The target is a DUF2489 domain-containing protein from Chloroflexota, possibly a single domain of it. The binder is a 120-residue nanobody, numbered sequentially rather than by an antibody scheme.

Target: MTDHILKEIEKIGGWAEELIHKTQDMQQDDAQQVYAAAEELYHVWQTILNTEQLTPDEAIQAMKELRRPLNTISGFTHPHVVSQYENIPDDIQKLYQRIQSSSARLVNEMMDALGI

Starting binder: QVQLVETGGGLVQAGGSLRLSCAASGNISSSSAMGWFRQAPGKQRELVAAINVFQVARYADSVKGRFTISRDNTKGSVYLQMNSLKPEDTAVYYCAALKLRGPEYIVLYWGRGTQVTVSS

The two are predicted to dock like this:
């Protein structure tokens, strides 16, 4: 399966793991939350892909279940939150920007894939 | 209950190759990281390789370039391709289900182990 949404979730997970390795204390704990949310997002989306057919109501419910981990990812990587950390190196700043960009795109891509 | 079953062990000459497989059963989440550990007689069990659901792999220095971990997220299976085997690779190899805790993995479940013996 070459699903582009699963591939994007994999990127977010990899960037979150990189953050975990490169950060400490509260920043590391926050990165752990993003990593766990990426795991949840992957699992929920893979389950959707293995489902033969969703009714319109099931698609709406699936999107509600996807929004919780998406909100966690976007919340912990939001520029306002990231600005509270001190002296972030450029490479780490780029990881946050990539995660934030990807999570924002995923909302629209997932709605499009679900036909809602 | 979670069960991890290793296959593919055996006797091989130095320089040879083996491929280990691990099948998971029970309620192991497809989101769990998986890995291989080994224990030689009289030594502590050590991590050989780990791979998460995102296909990010880690290796012990002693096996880099020779061993490759892979996983099939659809089947929930994990594999260890072992090339250029050396007598010091002789050990019982254990599959493990892992959880990332900070920068380190902790073991949630162990497999039963499979013997790998590399003869000179």
């Amino acid at each position: 399966m070459t699903d582009h949404i699963l591939k994007e979730i994999e990127k977010i997970g990899g960037w979150a793991e990189e953050l975990i390795h490169k950060t400490q204390d509260m920043q590391q704990d926050d990165a752990q939350q993003v990593y766990a949310a990426a795991e949840e997002l992957y699992h929920v989306w893979q389950t959707i892909l293995n489902t033969e057919q969703l009714t319109p109501d099931e698609a709406i419910q699936a999107m509600k279940e996807l929004r919780r981990p998406l909100n966690t990812i976007s919340g912990f990587t939001h520029p306002h939150v990231v600005s509270q950390y001190e002296n972030i190196p450029d490479d780490i700043q780029k990881l946050y920007q990539r995660i934030q960009s990807s999570s924002a795109r995923l909302v629209n891509e997932m709605m499009d894939a679900l036909g809602i | 209950q979670v069960q991890l079953v290793e296959t593919g062990g055996g006797l091989v000459q130095a320089g040879g190759s083996l491929r280990l497989s691990c099948a998971a059963s029970g309620n192991i989440s497809s989101s769990s990281a998986m890995g291989w550990f080994r224990q030689a007689p009289g030594k502590q069990r050590e991590l050989v390789a780990a791979i998460n659901v995102f296909q990010v792999a880690r290796y012990a220095d002693s096996v880099k370039g020779r061993f490759t971990i892979s996983r099939d997220n659809t089947k929930g299976s994990v594999y260890l391709q072992m090339n250029s085997l050396k007598p010091e690779d002789t050990a019982v190899y254990y599959c493990a289900a892992l959880k990332l805790r900070g920068p380190e993995y902790i073991v949630l479940y162990w497999g039963r182990g499979t013997q790998v013996t590399v003869s000179s």

The site is helical. One stretch of the target contributes Ile9, Glu10, Gly13, Gly14, Glu17, Ile20 and His21, and another Gln28, Gln32, Tyr35, Ala38, Glu39, Tyr42 and His43. All structures and binding effects here are computed rather than measured, and they may be mistaken. Each design is compared with its parent, the best binder up to that point.

## Design 1: Val53Ile

Val53Ile yields a binder predicted to grip the target about as firmly as the parent, here the starting nanobody. In CDR2, Val53 rests against the target's Tyr42. Isoleucine keeps that contact and extends to Glu39, but the added reach brings no evident benefit. The edit is not kept.

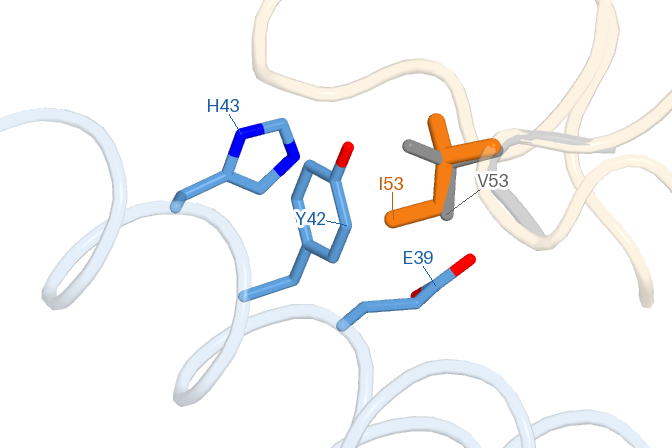
Val53Ile beside the target's Glu39, Tyr42 and His43, with the old side chain in gray, the new one in orange and target residues in blue. Throughout, dashed lines are the polar contacts of just the one model drawn; the text counts only contacts that most of the models share.

## Design 2: Ser32Asn/Ala33Val

The Ser32Asn/Ala33Val form is predicted to perform better than the parent. Neither original CDR1 residue has a steady target contact. Asn32 lies against the target's Glu39 and hydrogen-bonds to it and His43, a natural role for an amide, while Val33 grazes Tyr35. Elsewhere, the binder's Arg58 and Leu100 settle against the target's His21, and its Asn52 loses a hydrogen bond to Tyr35. With both edits made together, neither can claim the gain. This becomes the parent.

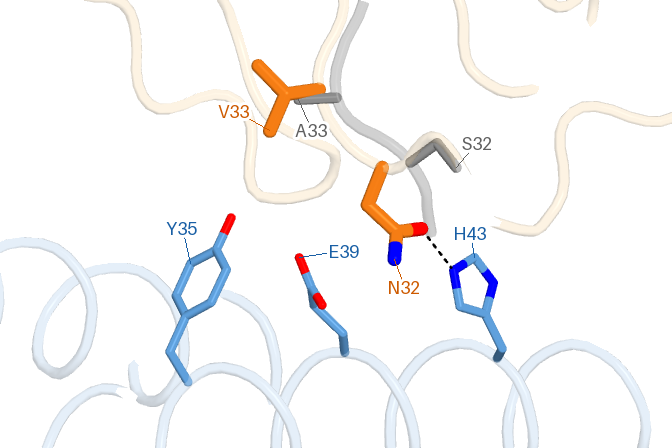
Ser32Asn/Ala33Val with the target's Tyr35, Glu39 and His43.

## Design 3: Pro103Gly

The Pro103Gly variant is expected to bind far worse than the parent. Pro103, in CDR3, only brushes the target's Ile20, His21 and Gln28, yet with glycine there the binder cannot be placed reliably. Proline restricts the backbone and glycine frees it, so the ring may matter chiefly for loop shape. Pro103 stays.

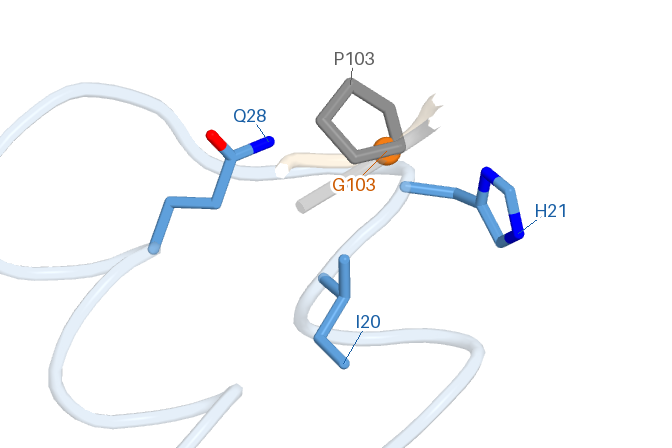
Pro103Gly with the target's Ile20, His21 and Gln28.

## Design 4: Arg101Tyr/Pro103Val

By the model's reckoning, Arg101Tyr/Pro103Val is a much weaker binder than the parent. In CDR3, Tyr101 skims the target's Gln32 just as arginine does. Val103 sits more closely against the target's Ile20 and His21 than proline, while the binder's Leu100 loses its contact with His21. Closer packing at 103 may not compensate for an altered loop, though removing the charge at 101 could also be responsible. Both edits are dropped.

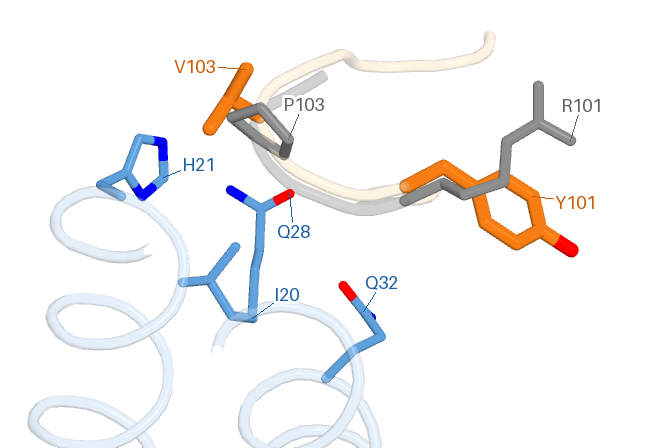
Arg101Tyr/Pro103Val with the target's Ile20, His21, Gln28 and Gln32.

## Design 5: Ser29Phe

Ser29Phe neither helps nor hurts predicted binding appreciably. Neither serine nor phenylalanine at this CDR1 position engages the target steadily. The binder's nearby Asn32 loses its contacts with the target's Glu39 and His43 at no apparent cost, which suggests they contribute little. The parent stands.

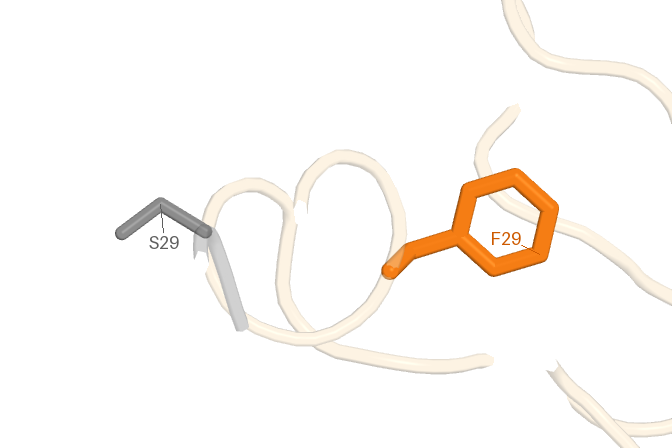
Ser29Phe, with the old binder laid onto the new pose and no target residue near enough to draw.

## Design 6: Val53Ile

Modeled on the parent carrying Asn32 and Val33, Val53Ile appears to enhance binding. Both side chains lie against the target's Tyr42, so the contacts do not explain the gain. The larger hydrophobic group may cover that ring better once CDR1 has changed. An edit that is neutral in one background can evidently matter in another, and this design becomes the parent.

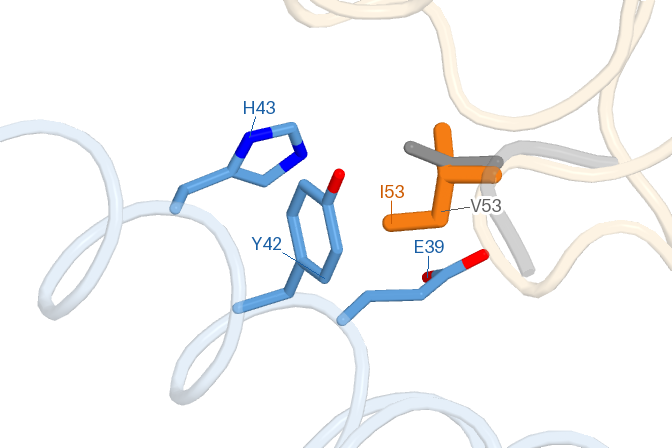
Val53Ile with the target's Glu39, Tyr42 and His43.

## Design 7: Ser29Phe

With Ile53 in place, Ser29Phe gives a predicted grip about as firm as the parent's. Position 29 again has no lasting target contact before or after, so the aromatic ring seems to find no partner. Serine is retained.

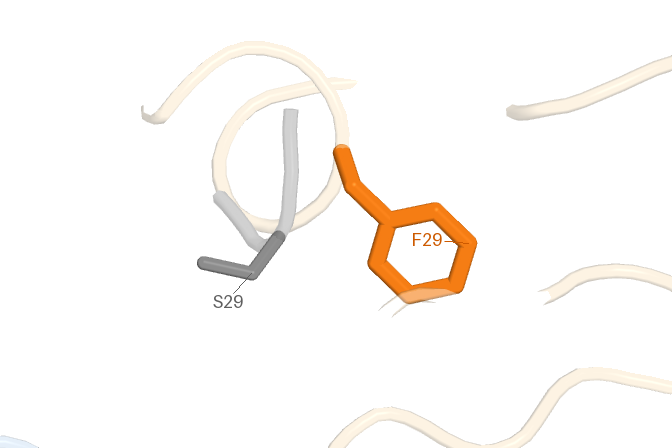
Ser29Phe, with no target residue close enough to show.

## Design 8: Tyr105Pro

Against the target, the Tyr105Pro form is computed to perform far worse than the parent. Tyr105 in CDR3 makes only glancing contact with the target's Glu17, and the variant has no dependable pose. Proline removes both the aromatic side chain and a backbone NH while constraining the chain, which could distort CDR3. The edit is discarded.

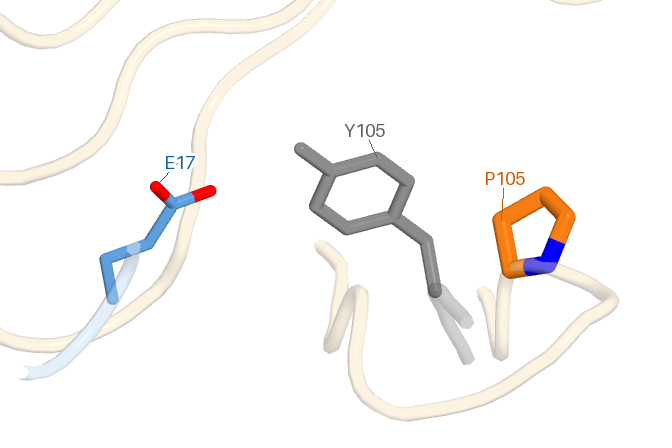
Tyr105Pro near the target's Glu17, with the variant laid onto the earlier design's pose.

## Design 9: Phe54Tyr/Pro103Arg

The prediction for Phe54Tyr/Pro103Arg is much poorer binding than the parent's. Phe54 in CDR2 nestles among the target's Glu10, Gly13, Tyr35, Ala38, Glu39 and Tyr42, while Pro103 lightly meets Ile20, His21 and Gln28. The variant has no trustworthy placement. A hydroxyl in a close-fitting hollow or a long, charged replacement for proline could each be the cause. Neither edit is kept.

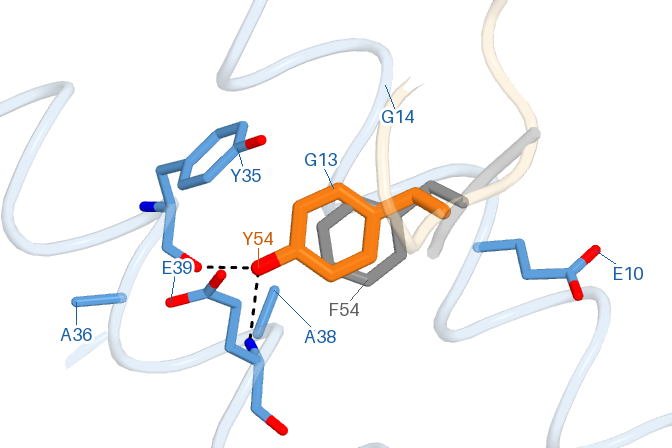
Phe54Tyr among target residues including Glu10, Gly13, Gly14, Tyr35, Ala38 and Glu39.

## Design 10: Phe54Ala/Leu100Ala

The model rates Phe54Ala/Leu100Ala a far weaker binder than the parent. Alanine replaces both the broadly contacting Phe54 ring and CDR3's Leu100, which lies against the target's His21 and Tyr35 and hydrogen-bonds to Gln32 through its backbone. No convincing pose remains. Lost hydrophobic packing is the likely reason, though the two shares cannot be separated. The parent is unchanged.

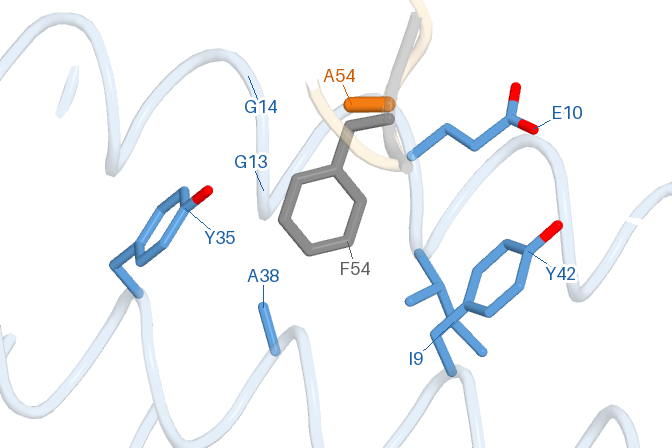
Phe54Ala near the target's Ile9, Glu10, Gly13, Tyr35, Ala38 and Tyr42, with the variant laid onto the earlier design's pose.

## Design 11: Asn52Val

Asn52Val hurts predicted binding severely. Either residue at this CDR2 position only just reaches the target's Glu17 and Tyr35, and the one contact lost is between the binder's Leu100 and the target's His21. That hardly explains so large a drop. Asparagine hydrogen-bonds to Glu17 and Tyr35 in the starting complex, so this spot may prefer a polar group, or branched valine may disturb the loop. Asn52 stays.

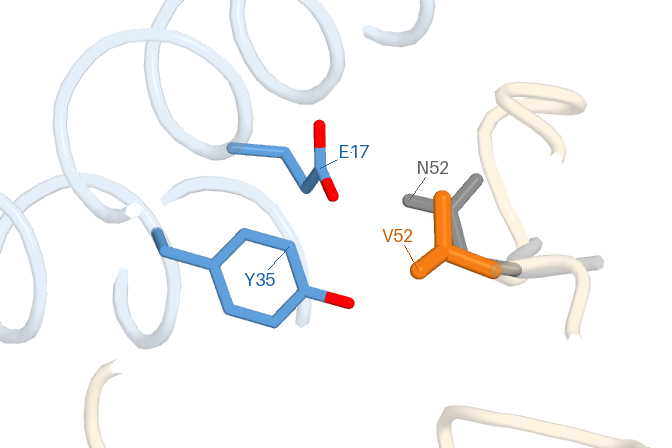
Asn52Val with the target's Glu17 and Tyr35.

## Design 12: Ser31Ile

In the model, Ser31Ile appears to strengthen binding over the parent. Ser31 in CDR1 touches the target's Glu39 in the starting complex, but it has no steady contact in this parent, and neither does isoleucine. The benefit may be indirect, perhaps through the shape of CDR1. This becomes the parent.

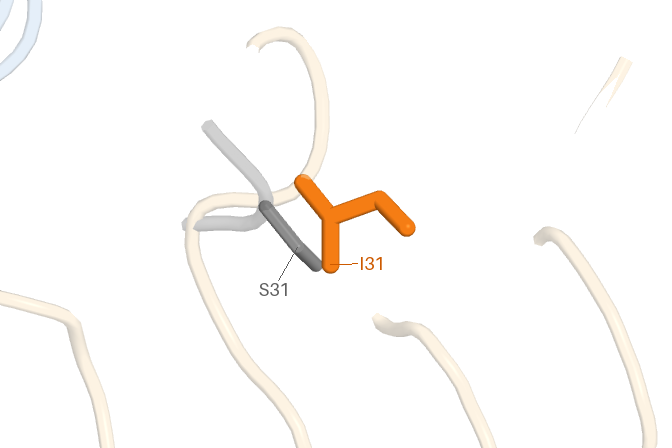
Ser31Ile, with no target residue within drawing range.

## Design 13: Phe54Tyr

Phe54Tyr alone yields a binder predicted to hold the target far less firmly than the parent. Here Phe54 reaches the target's Ile9 as well as its earlier neighbors, whereas the tyrosine variant cannot be positioned with confidence. The target's small Gly13 and Ala38 plausibly leave a hollow that fits a phenyl ring but lacks room or a partner for a hydroxyl. This edit could by itself account for design 9. Phe54 stays.

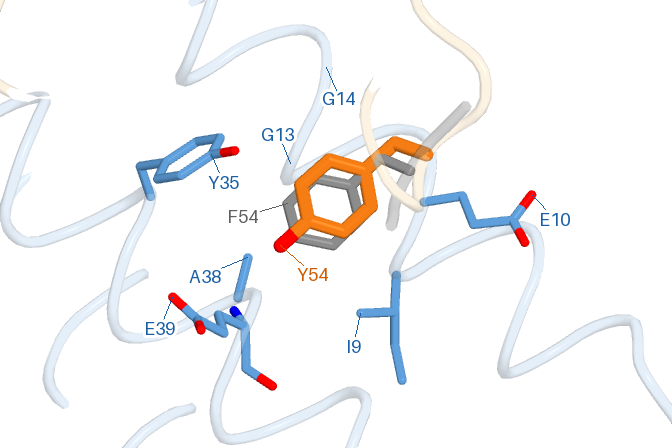
Phe54Tyr among the target's Ile9, Glu10, Gly13, Gly14, Tyr35, Ala38 and Glu39.

## Design 14: Asn32Ser

The Asn32Ser form performs on a par with the parent in the prediction. Serine keeps the hydrogen bond to the target's Glu39 but gives up the packing there and the bond to His43, while the binder's Leu100 gains contact with the target's Ile20. Asparagine therefore looks dispensable in this background. Val33 may have contributed to design 2's gain, although it is not tested alone. The parent keeps Asn32.

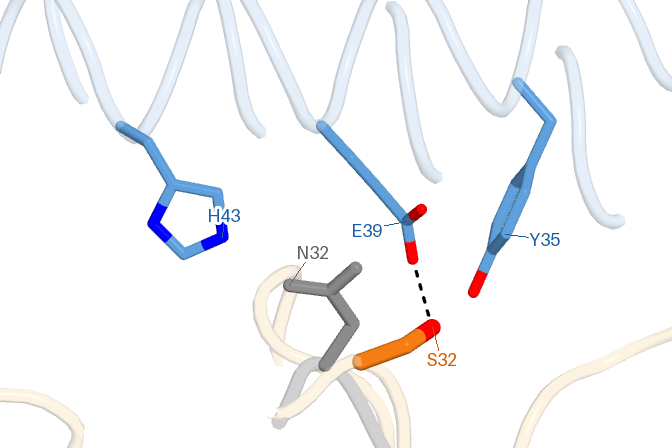
Asn32Ser with the target's Tyr35, Glu39 and His43.

## Design 15: Phe54His

The Phe54His variant is expected to bind much worse than the parent. The phenyl ring's packing, from the target's Ile9 and Gly13 across to Tyr35 and Tyr42, gives way to an uncertain pose. Histidine is aromatic but smaller and more polar, so a flat ring alone is apparently not enough. The edit is dropped.

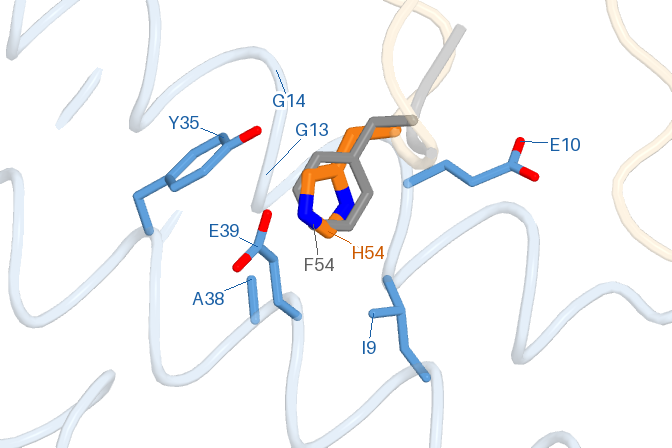
Phe54His among the target's Ile9, Glu10, Gly13, Gly14, Tyr35, Ala38 and Glu39.

## Design 16: Phe54Glu/Pro103Tyr

By the model's estimate, Phe54Glu/Pro103Tyr binds far more weakly than the parent. No reliable pose survives the loss of Phe54's packing and Pro103's light touch on the target's Ile20, His21 and Gln28. Glutamate would bring a negative charge into the hollow beside the target's Glu10 and Glu39, and tyrosine would remove proline's backbone restraint. Either could be responsible, and neither is kept.

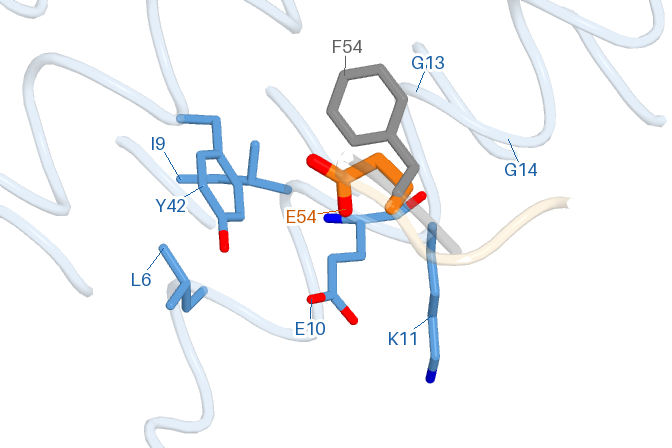
Phe54Glu near target residues including Ile9, Glu10, Gly13, Gly14 and Tyr42, with the variant laid onto the earlier design's pose.

## The resulting binder

The best overall is design 12, which carries Ser31Ile/Ser32Asn/Ala33Val/Val53Ile. It is predicted to bind far better than the starting nanobody, and its interface is modeled with confidence.

Final binder: QVQLVETGGGLVQAGGSLRLSCAASGNISSINVMGWFRQAPGKQRELVAAINIFQVARYADSVKGRFTISRDNTKGSVYLQMNSLKPEDTAVYYCAALKLRGPEYIVLYWGRGTQVTVSS

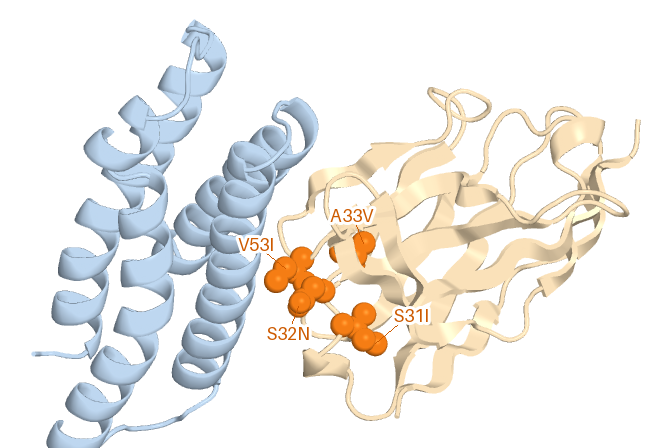
The whole final complex, with the target in pale blue, the binder in pale orange and the side chains that differ from the start as orange spheres.

## What the target wants

The predictions favor a large, nonpolar ring at binder position 54, seated against the target's Ile9, Glu10, Gly13, Tyr35, Ala38, Glu39 and Tyr42. Beside it, hydrophobic Ile53 covers Glu39 and Tyr42. Polar binder residues surround this center: Arg58 forms a salt bridge with the target's Glu17 and a hydrogen bond with His21, while Asn52 hydrogen-bonds to Tyr35 and framework Asn73 to Tyr42. Arg58 and Asn73 are never varied, so their importance is inferred from the structure.

In CDR3, the binder's Leu100 leans on the target's Tyr35, and the backbones of Leu100 and Gly102 hydrogen-bond to Gln32. The predictions favor preserving this loop, including Pro103 and Tyr105, despite their faint contacts. CDR1 is more forgiving. Isoleucine is favored at 31, and with Val33 present, either asparagine or serine at 32 can pair with the target's Glu39. Position 29, whose backbone bonds to the target's His43 in the final complex, gains nothing from phenylalanine.

The changes to avoid are tyrosine or histidine at 54, valine at 52, glycine at 103 and proline at 105. The other replacements at 54, 100, 101 and 103 also fare poorly in prediction, but only paired edits speak against them.